# Designing a minibinder for bacterial ferredoxin

Target, bacterial ferredoxin: MNHQATHTASRSLQACIQMCQDCHTTCLQTLSYCLTQGGEHTEKGHLTTLQDCADICQTSADFMLRESHLHQHTCQACAEICLHCAEHCSKMNDETMQRCADVCRQCAESCREMASMHH

Starting binder: GLSKEQREELLPKQREHSKTYSALRRELRRVMDNGGSKAEKDRVLDAMAEARILWLRAMIAVFDSN

Structure prediction before any mutation:
Amino acid sequence: MNHQATHTASRSLQACIQMCQDCHTTCLQTLSYCLTQGGEHTEKGHLTTLQDCADICQTSADFMLRESHLHQHTCQACAEICLHCAEHCSKMNDETMQRCADVCRQCAESCREMASMHH
Amino acid sequence: GLSKEQREELLPKQREHSKTYSALRRELRRVMDNGGSKAEKDRVLDAMAEARILWLRAMIAVFDSN
């Protein structure tokens, strides 16, 4: 493989790892925020959705960090779960929830691109 | 939603988890930036996994309580 192609693939992987780690952090920070708010912010389904998103983001990052040949599969799942989390967060009229949704959408796009690179 | 008592139990645990996890993430970046061995990366990843397990068990215990 030529030098340019190898360099581009490595940079894309590192960017996706960073995006997944940032999304994981954001989901956990958002969960903490929800605990301060109470009420519908602490609906068990909502808190579980945030935790599920954090978990898949970290798992996807772990696969990429270990250079697993299977990371495209976890990236596909991460993209789908991040989109679900973003939709769930967007339904709440709350600026913090909207920011979480934006980060989840960015992560979903990054993971979708990573999952499709081996087609 | 969670009761006030459930929120008061979880919130300090969540804050501690977030603080610990941020520190471990910084450690992982330091190891990667310094060309750390696979063994050192694995140790940090193991610590991160342990932290996640502790938090998840706390969350589950509260969700199962009434």

All structures and binding effects described here are computed predictions, and none has been measured.

## The binder's N-terminal loop and helical face

What happens when the starting binder receives L2T and L45H?

Prediction: The pair is strongly damaging. In the parent sequence, loop residue Leu2 packs against target Thr42, Lys44 and Leu47 and forms backbone hydrogen bonds with Thr42, while Leu45 in helix 2 only grazes target Asp62. The candidate has no reliable bound pose. Shorter, polar threonine may cover the Leu47 patch poorly, but either substitution could be responsible.

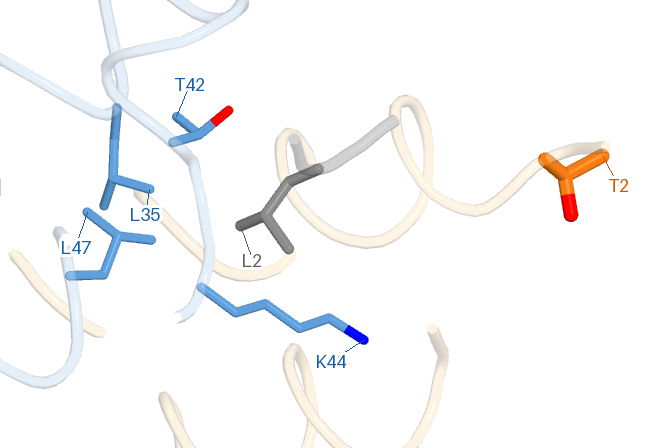
L2T overlaid on the parent's pose near target Thr42, Lys44 and Leu47, with the old side chain gray, the new one orange and target residues blue. Here and below, any dashes link polar atoms that lie close in one sampled model; some don't hold up in repeat predictions, and the text doesn't count them.

How do K13L and Q14Y, both in helix 1, affect the design?

Prediction: This candidate far outperforms the starting binder in silico and becomes the parent sequence. Position 13 makes no lasting target contact with either residue. Gln14 hydrogen-bonds to the backbone of target Leu28 and touches Ser32 and Leu35, whereas Tyr14 lies against Leu28 and Ser32, plausibly offering a broader packing surface. Elsewhere, binder Arg25 and Asp42 gain salt bridges to target Asp22 and Arg66. This comparison alone cannot divide the credit between the substitutions.

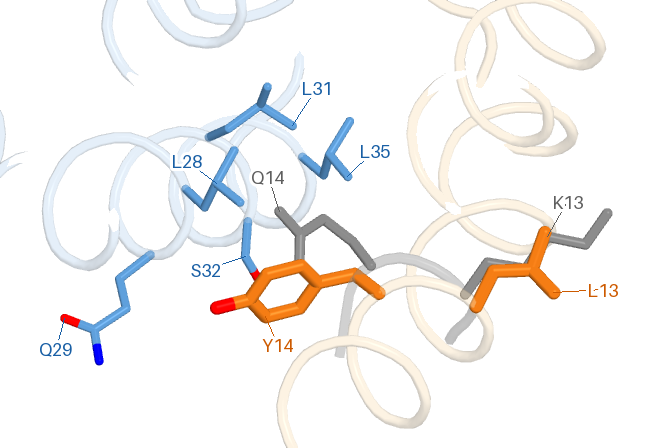
Q14Y and K13L, shown with target Leu28, Ser32 and Leu35.

What about combining L2E with F63Y?

Prediction: The combination underperforms badly in silico, and no convincing complex emerges. Glutamate puts a charge where Leu2 meets target Leu47. Tyrosine adds a hydroxyl to Phe63, which sits late in helix 2 against target Leu47 and Thr48. Either polar group might be costly on this partly hydrophobic surface.

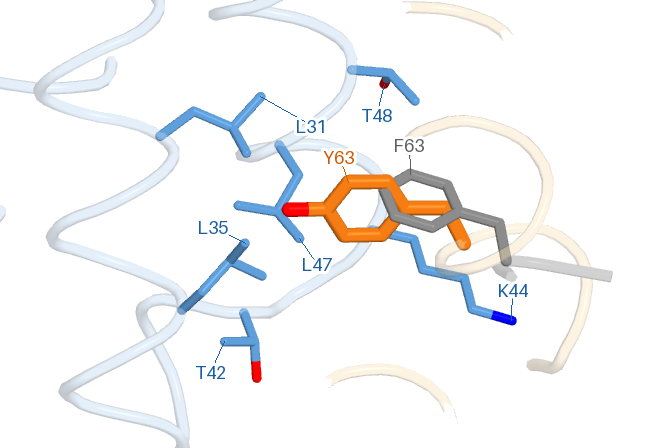
F63Y overlaid on the parent's pose near target Lys44, Leu47 and Thr48.

## Side chains along the two helices

Does I53R in helix 2 make a difference?

Prediction: I53R is advantageous and joins the parent sequence. Neither isoleucine nor arginine touches the target consistently, and binder Asp42 and Asp46 lose their salt bridges to target Arg66, so the contacts do not explain the gain. Arginine may simply suit an exposed position better.

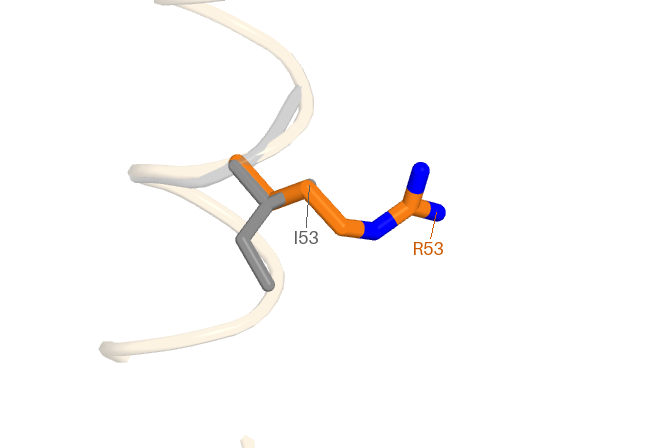
I53R, with no target residue near enough to be drawn.

How does the binder fare with Y14F and F63I?

Prediction: Together they do substantial damage. Phe14 keeps tyrosine's packing on target Leu28 and Ser32. Ile63 keeps a backbone hydrogen bond to target Lys44, but its packing shifts from Leu47 to Lys44. Binder Arg52 also loses target His24 and its salt bridge to Asp62, although the bridges to Arg66 return. The missing hydroxyl at 14, the missing ring at 63, or both could matter.

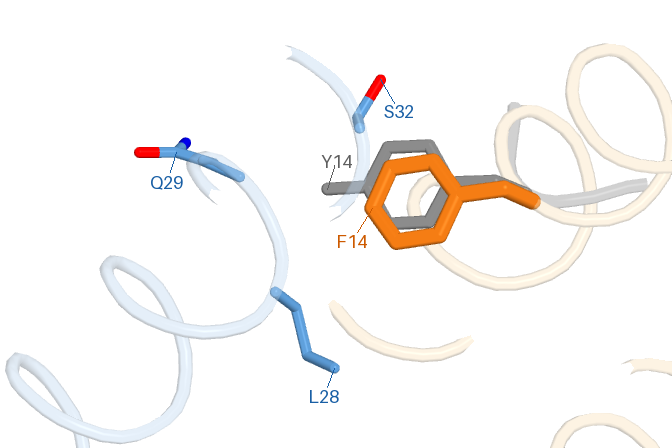
Y14F beside target Leu28, Gln29 and Ser32.

What does R7W do in helix 1?

Prediction: A large setback follows, with no dependable pose for the candidate. Arg7 hydrogen-bonds to the backbone of target Leu35 and rests against Leu35, Gly38 and Thr42, where a target helix gives way to a loop. Rigid, bulky tryptophan probably cannot reproduce arginine's flexible reach to that backbone.

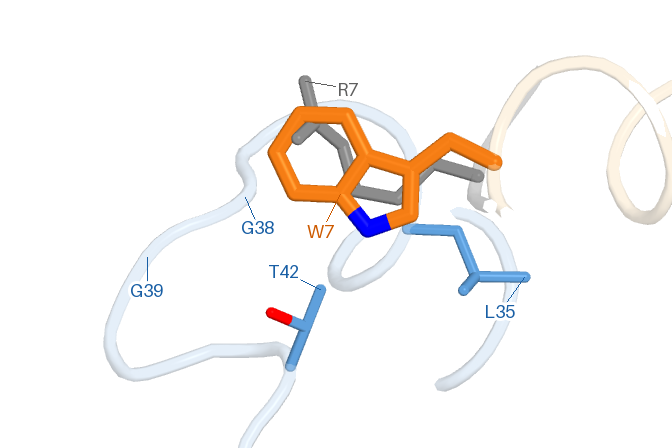
R7W near target Leu35, Gly38, Gly39 and Thr42.

What follows from Y14Q, which restores the starting residue?

Prediction: The reversion falls far short of the parent sequence in silico. Gln14 hydrogen-bonds to target Ser32 and the Leu28 backbone and touches Ser32 and Leu35, but gives up tyrosine's packing on Leu28. Extra hydrogen bonds apparently do not make up for tyrosine's fit. Because Leu13 is still present, this result points to Q14Y as a major source of the earlier gain.

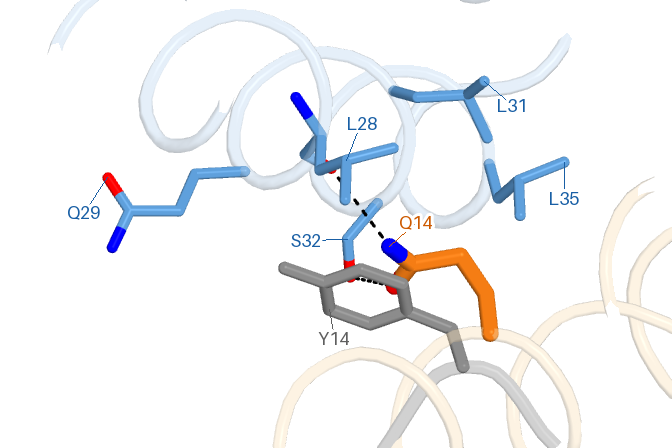
Y14Q with target Leu28, Ser32 and Leu35.

What is the effect of R52K in helix 2?

Prediction: R52K is severely damaging. Arg52 packs on target His24 and Gln58 and forms a salt bridge with Asp62, while the lysine candidate cannot be placed on the target with confidence. Both residues are positive, so the site seems to need arginine's longer reach or its flat guanidinium group, which can pack and donate several hydrogen bonds at once.

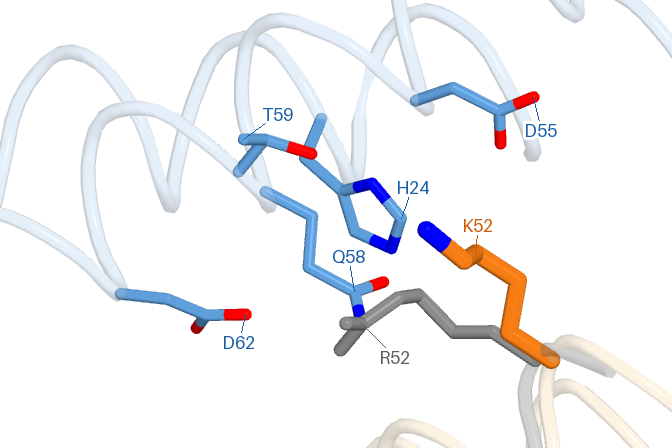
R52K near target His24, Gln58 and Asp62.

## The target surfaces around Leu47, Leu28 and Thr25

How does M59F in helix 2 compare with the parent sequence?

Prediction: It outperforms the parent in silico and is carried forward. Met59 touches only target Gln51, whereas Phe59 reaches Leu31, Leu47, Thr48 and Gln51. The ring appears to fill a largely hydrophobic hollow between two target helices. Nearby, binder Phe63 trades its backbone hydrogen bond to target Lys44 for packing against it.

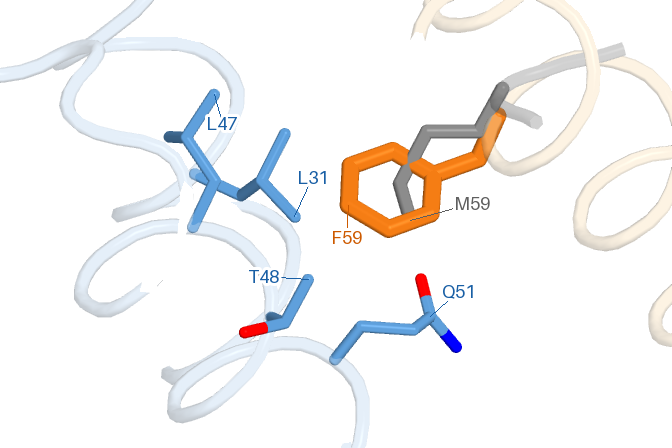
M59F among target Leu31, Leu47, Thr48 and Gln51.

And what of F59W at the same position?

Prediction: Tryptophan is highly damaging here. The candidate yields no trustworthy pose, so its contacts cannot be compared with those of Phe59. The double ring is probably too large for the space bounded by target Leu31, Leu47, Thr48 and Gln51.

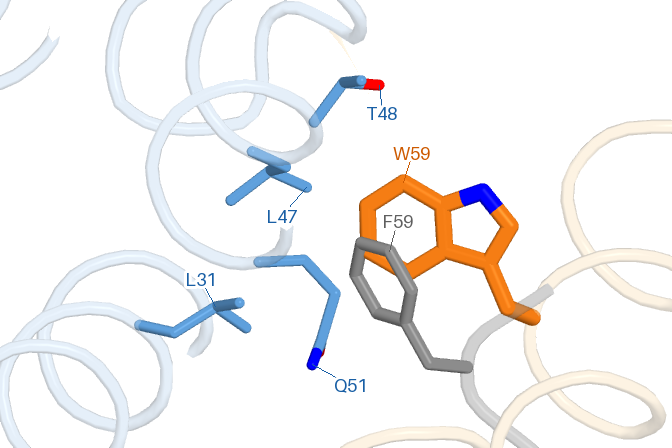
F59W with target Leu31, Leu47, Thr48 and Gln51.

What does Y14H do in helix 1?

Prediction: This candidate underperforms by a wide margin in silico. His14 keeps the packing on target Leu28 and Ser32 and adds a hydrogen bond to the Leu28 backbone. Only a distant contact, between binder Leu28 and target Leu65, disappears, so the contacts offer little explanation. Histidine, like glutamine, may be too small and polar to match tyrosine's coverage.

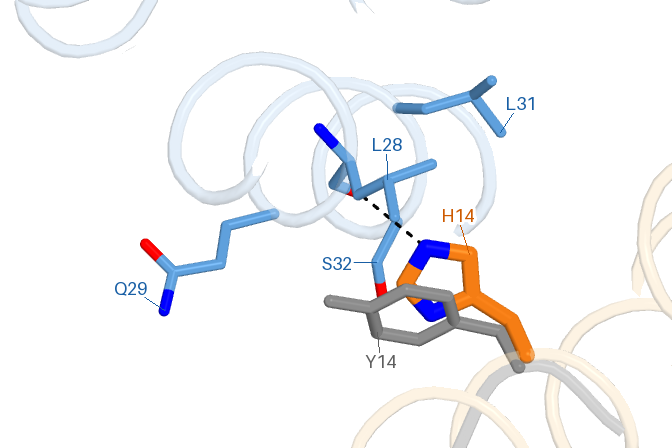
Y14H beside target Leu28, Gln29, Leu31 and Ser32.

How do G1S and R25Q perform together?

Prediction: The pair is tolerated, with no clear gain, and the parent sequence stays. At the N-terminus, Gly1 hardly meets the target, while Ser1 hydrogen-bonds to the backbone of target Gly39. In helix 1, Gln25 keeps arginine's hydrogen bond to target Thr25 but loses its contacts with Gln21 and its salt bridge to Asp22. That bridge may be dispensable, or the new bond from Ser1 may offset the loss.

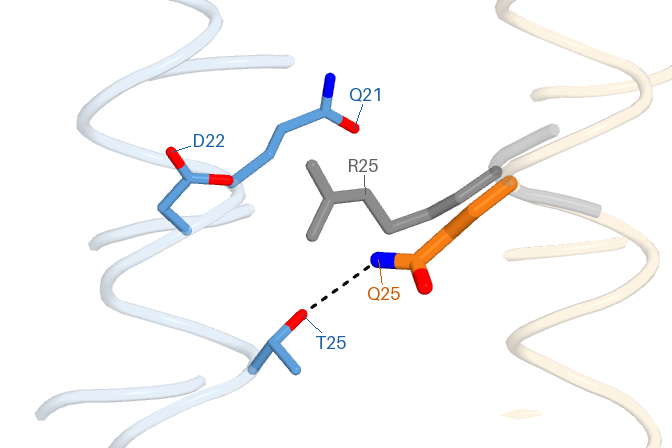
R25Q near target Gln21, Asp22 and Thr25.

What is the result of F59I in helix 2?

Prediction: Heavy damage results. Ile59 holds none of phenylalanine's contacts with target Leu31, Leu47, Thr48 and Gln51, and binder Leu56 and Phe63 lose their packing on target Gln51 and Lys44, respectively. Hydrophobicity alone seems insufficient, since short, branched isoleucine does not reach across the hollow.

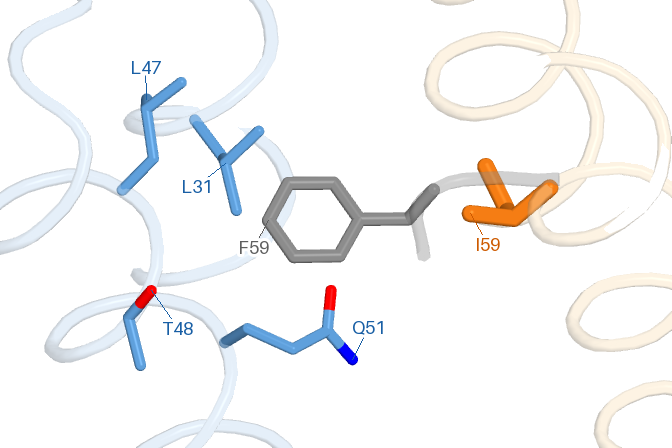
F59I with target Leu31, Leu47, Thr48 and Gln51.

## Helix 1 and the middle of helix 2

Does L11M change anything?

Prediction: L11M is tolerated, performing about as well as the parent sequence, and is not adopted. Met11 in helix 1 packs on target Leu35 and Thr36 just as Leu11 does. Two nonpolar side chains of similar size appear to serve this patch equally well.

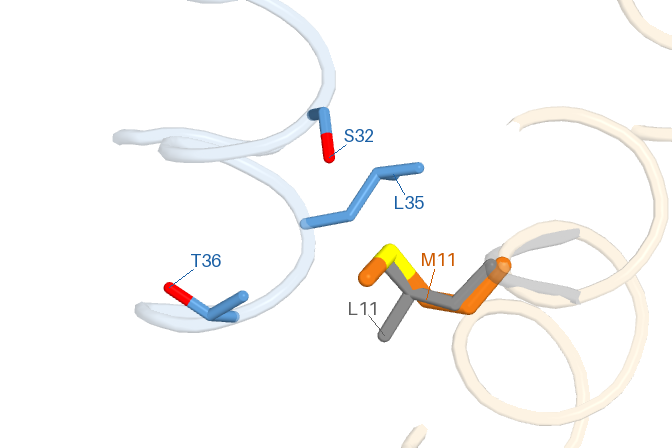
L11M beside target Ser32, Leu35 and Thr36.

What if L11M is paired with R52K?

Prediction: In silico, the pair underperforms sharply and lacks a credible bound pose. L11M alone is neutral, while R52K alone has the same severe effect in an earlier parent sequence. The likely cause is therefore the loss of Arg52's hold on target His24, Gln58 and Asp62.

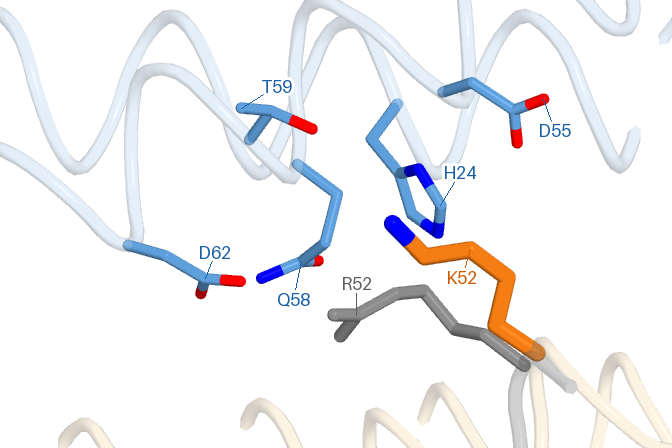
R52K with target His24, Asp55, Gln58 and Asp62.

How does the design respond to N34A in helix 1?

Prediction: The substitution is essentially neutral, and the parent sequence is retained. Neither Asn34 nor Ala34 makes a persistent target contact, consistent with a position outside the interface. Binder Leu28 loses its packing on target Leu65 without evident cost.

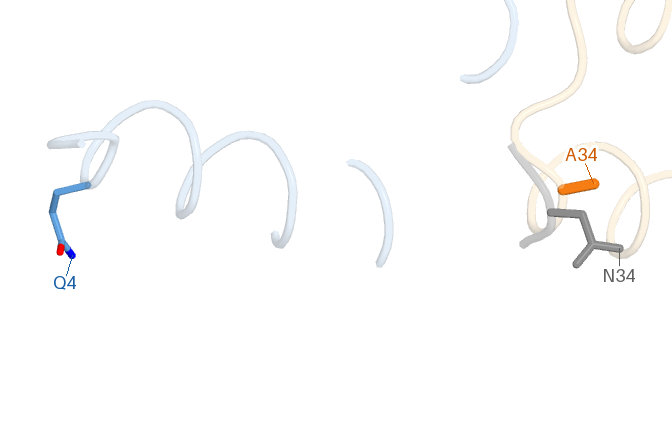
N34A, shown with target Gln4.

## What this target wants from a binder

The best design carries K13L, Q14Y, I53R and M59F. It far outperforms the starting binder in silico, and its interface is predicted with confidence.

Final binder: GLSKEQREELLPLYREHSKTYSALRRELRRVMDNGGSKAEKDRVLDAMAEARRLWLRAFIAVFDSN

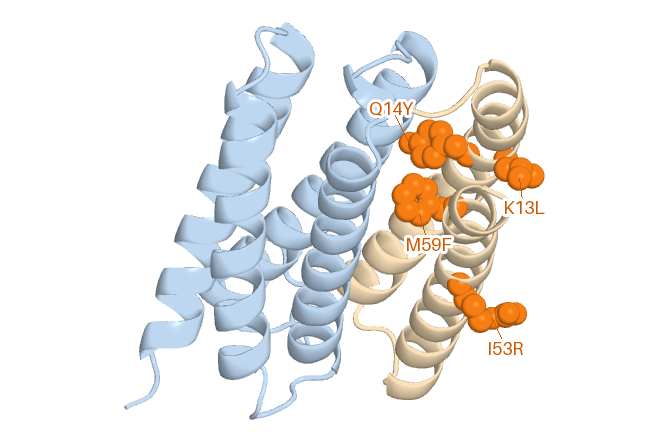
The whole final complex, with the target pale blue, the binder pale orange and the side chains that differ from the start as orange spheres.

The predictions favor two well-fitted aromatic side chains on the binder. Position 14 prefers tyrosine against target Leu28 and Ser32, while glutamine and histidine fare much worse despite their hydrogen bonds. Position 59 prefers phenylalanine among target Leu31, Leu47, Thr48 and Gln51. Methionine is less effective there, isoleucine appears too short and tryptophan too large.

They also favor arginine at binder position 7, reaching the backbone of target Leu35, and at position 52, engaging His24, Gln58 and Asp62. Tryptophan at 7 and lysine at 52 are best avoided. Keeping binder Leu2 and Phe63 against target Leu47 is prudent, although the evidence comes only from paired substitutions. Binder Tyr21 and Trp55 hydrogen-bond to target Gln58 and Gln51 in the model, but their importance is untested.

Other positions allow more freedom. Position 11 accepts leucine or methionine, position 34 accepts alanine, and Ser1 and Gln25 are tolerated together. At position 53, away from the target, the predictions favor arginine over isoleucine.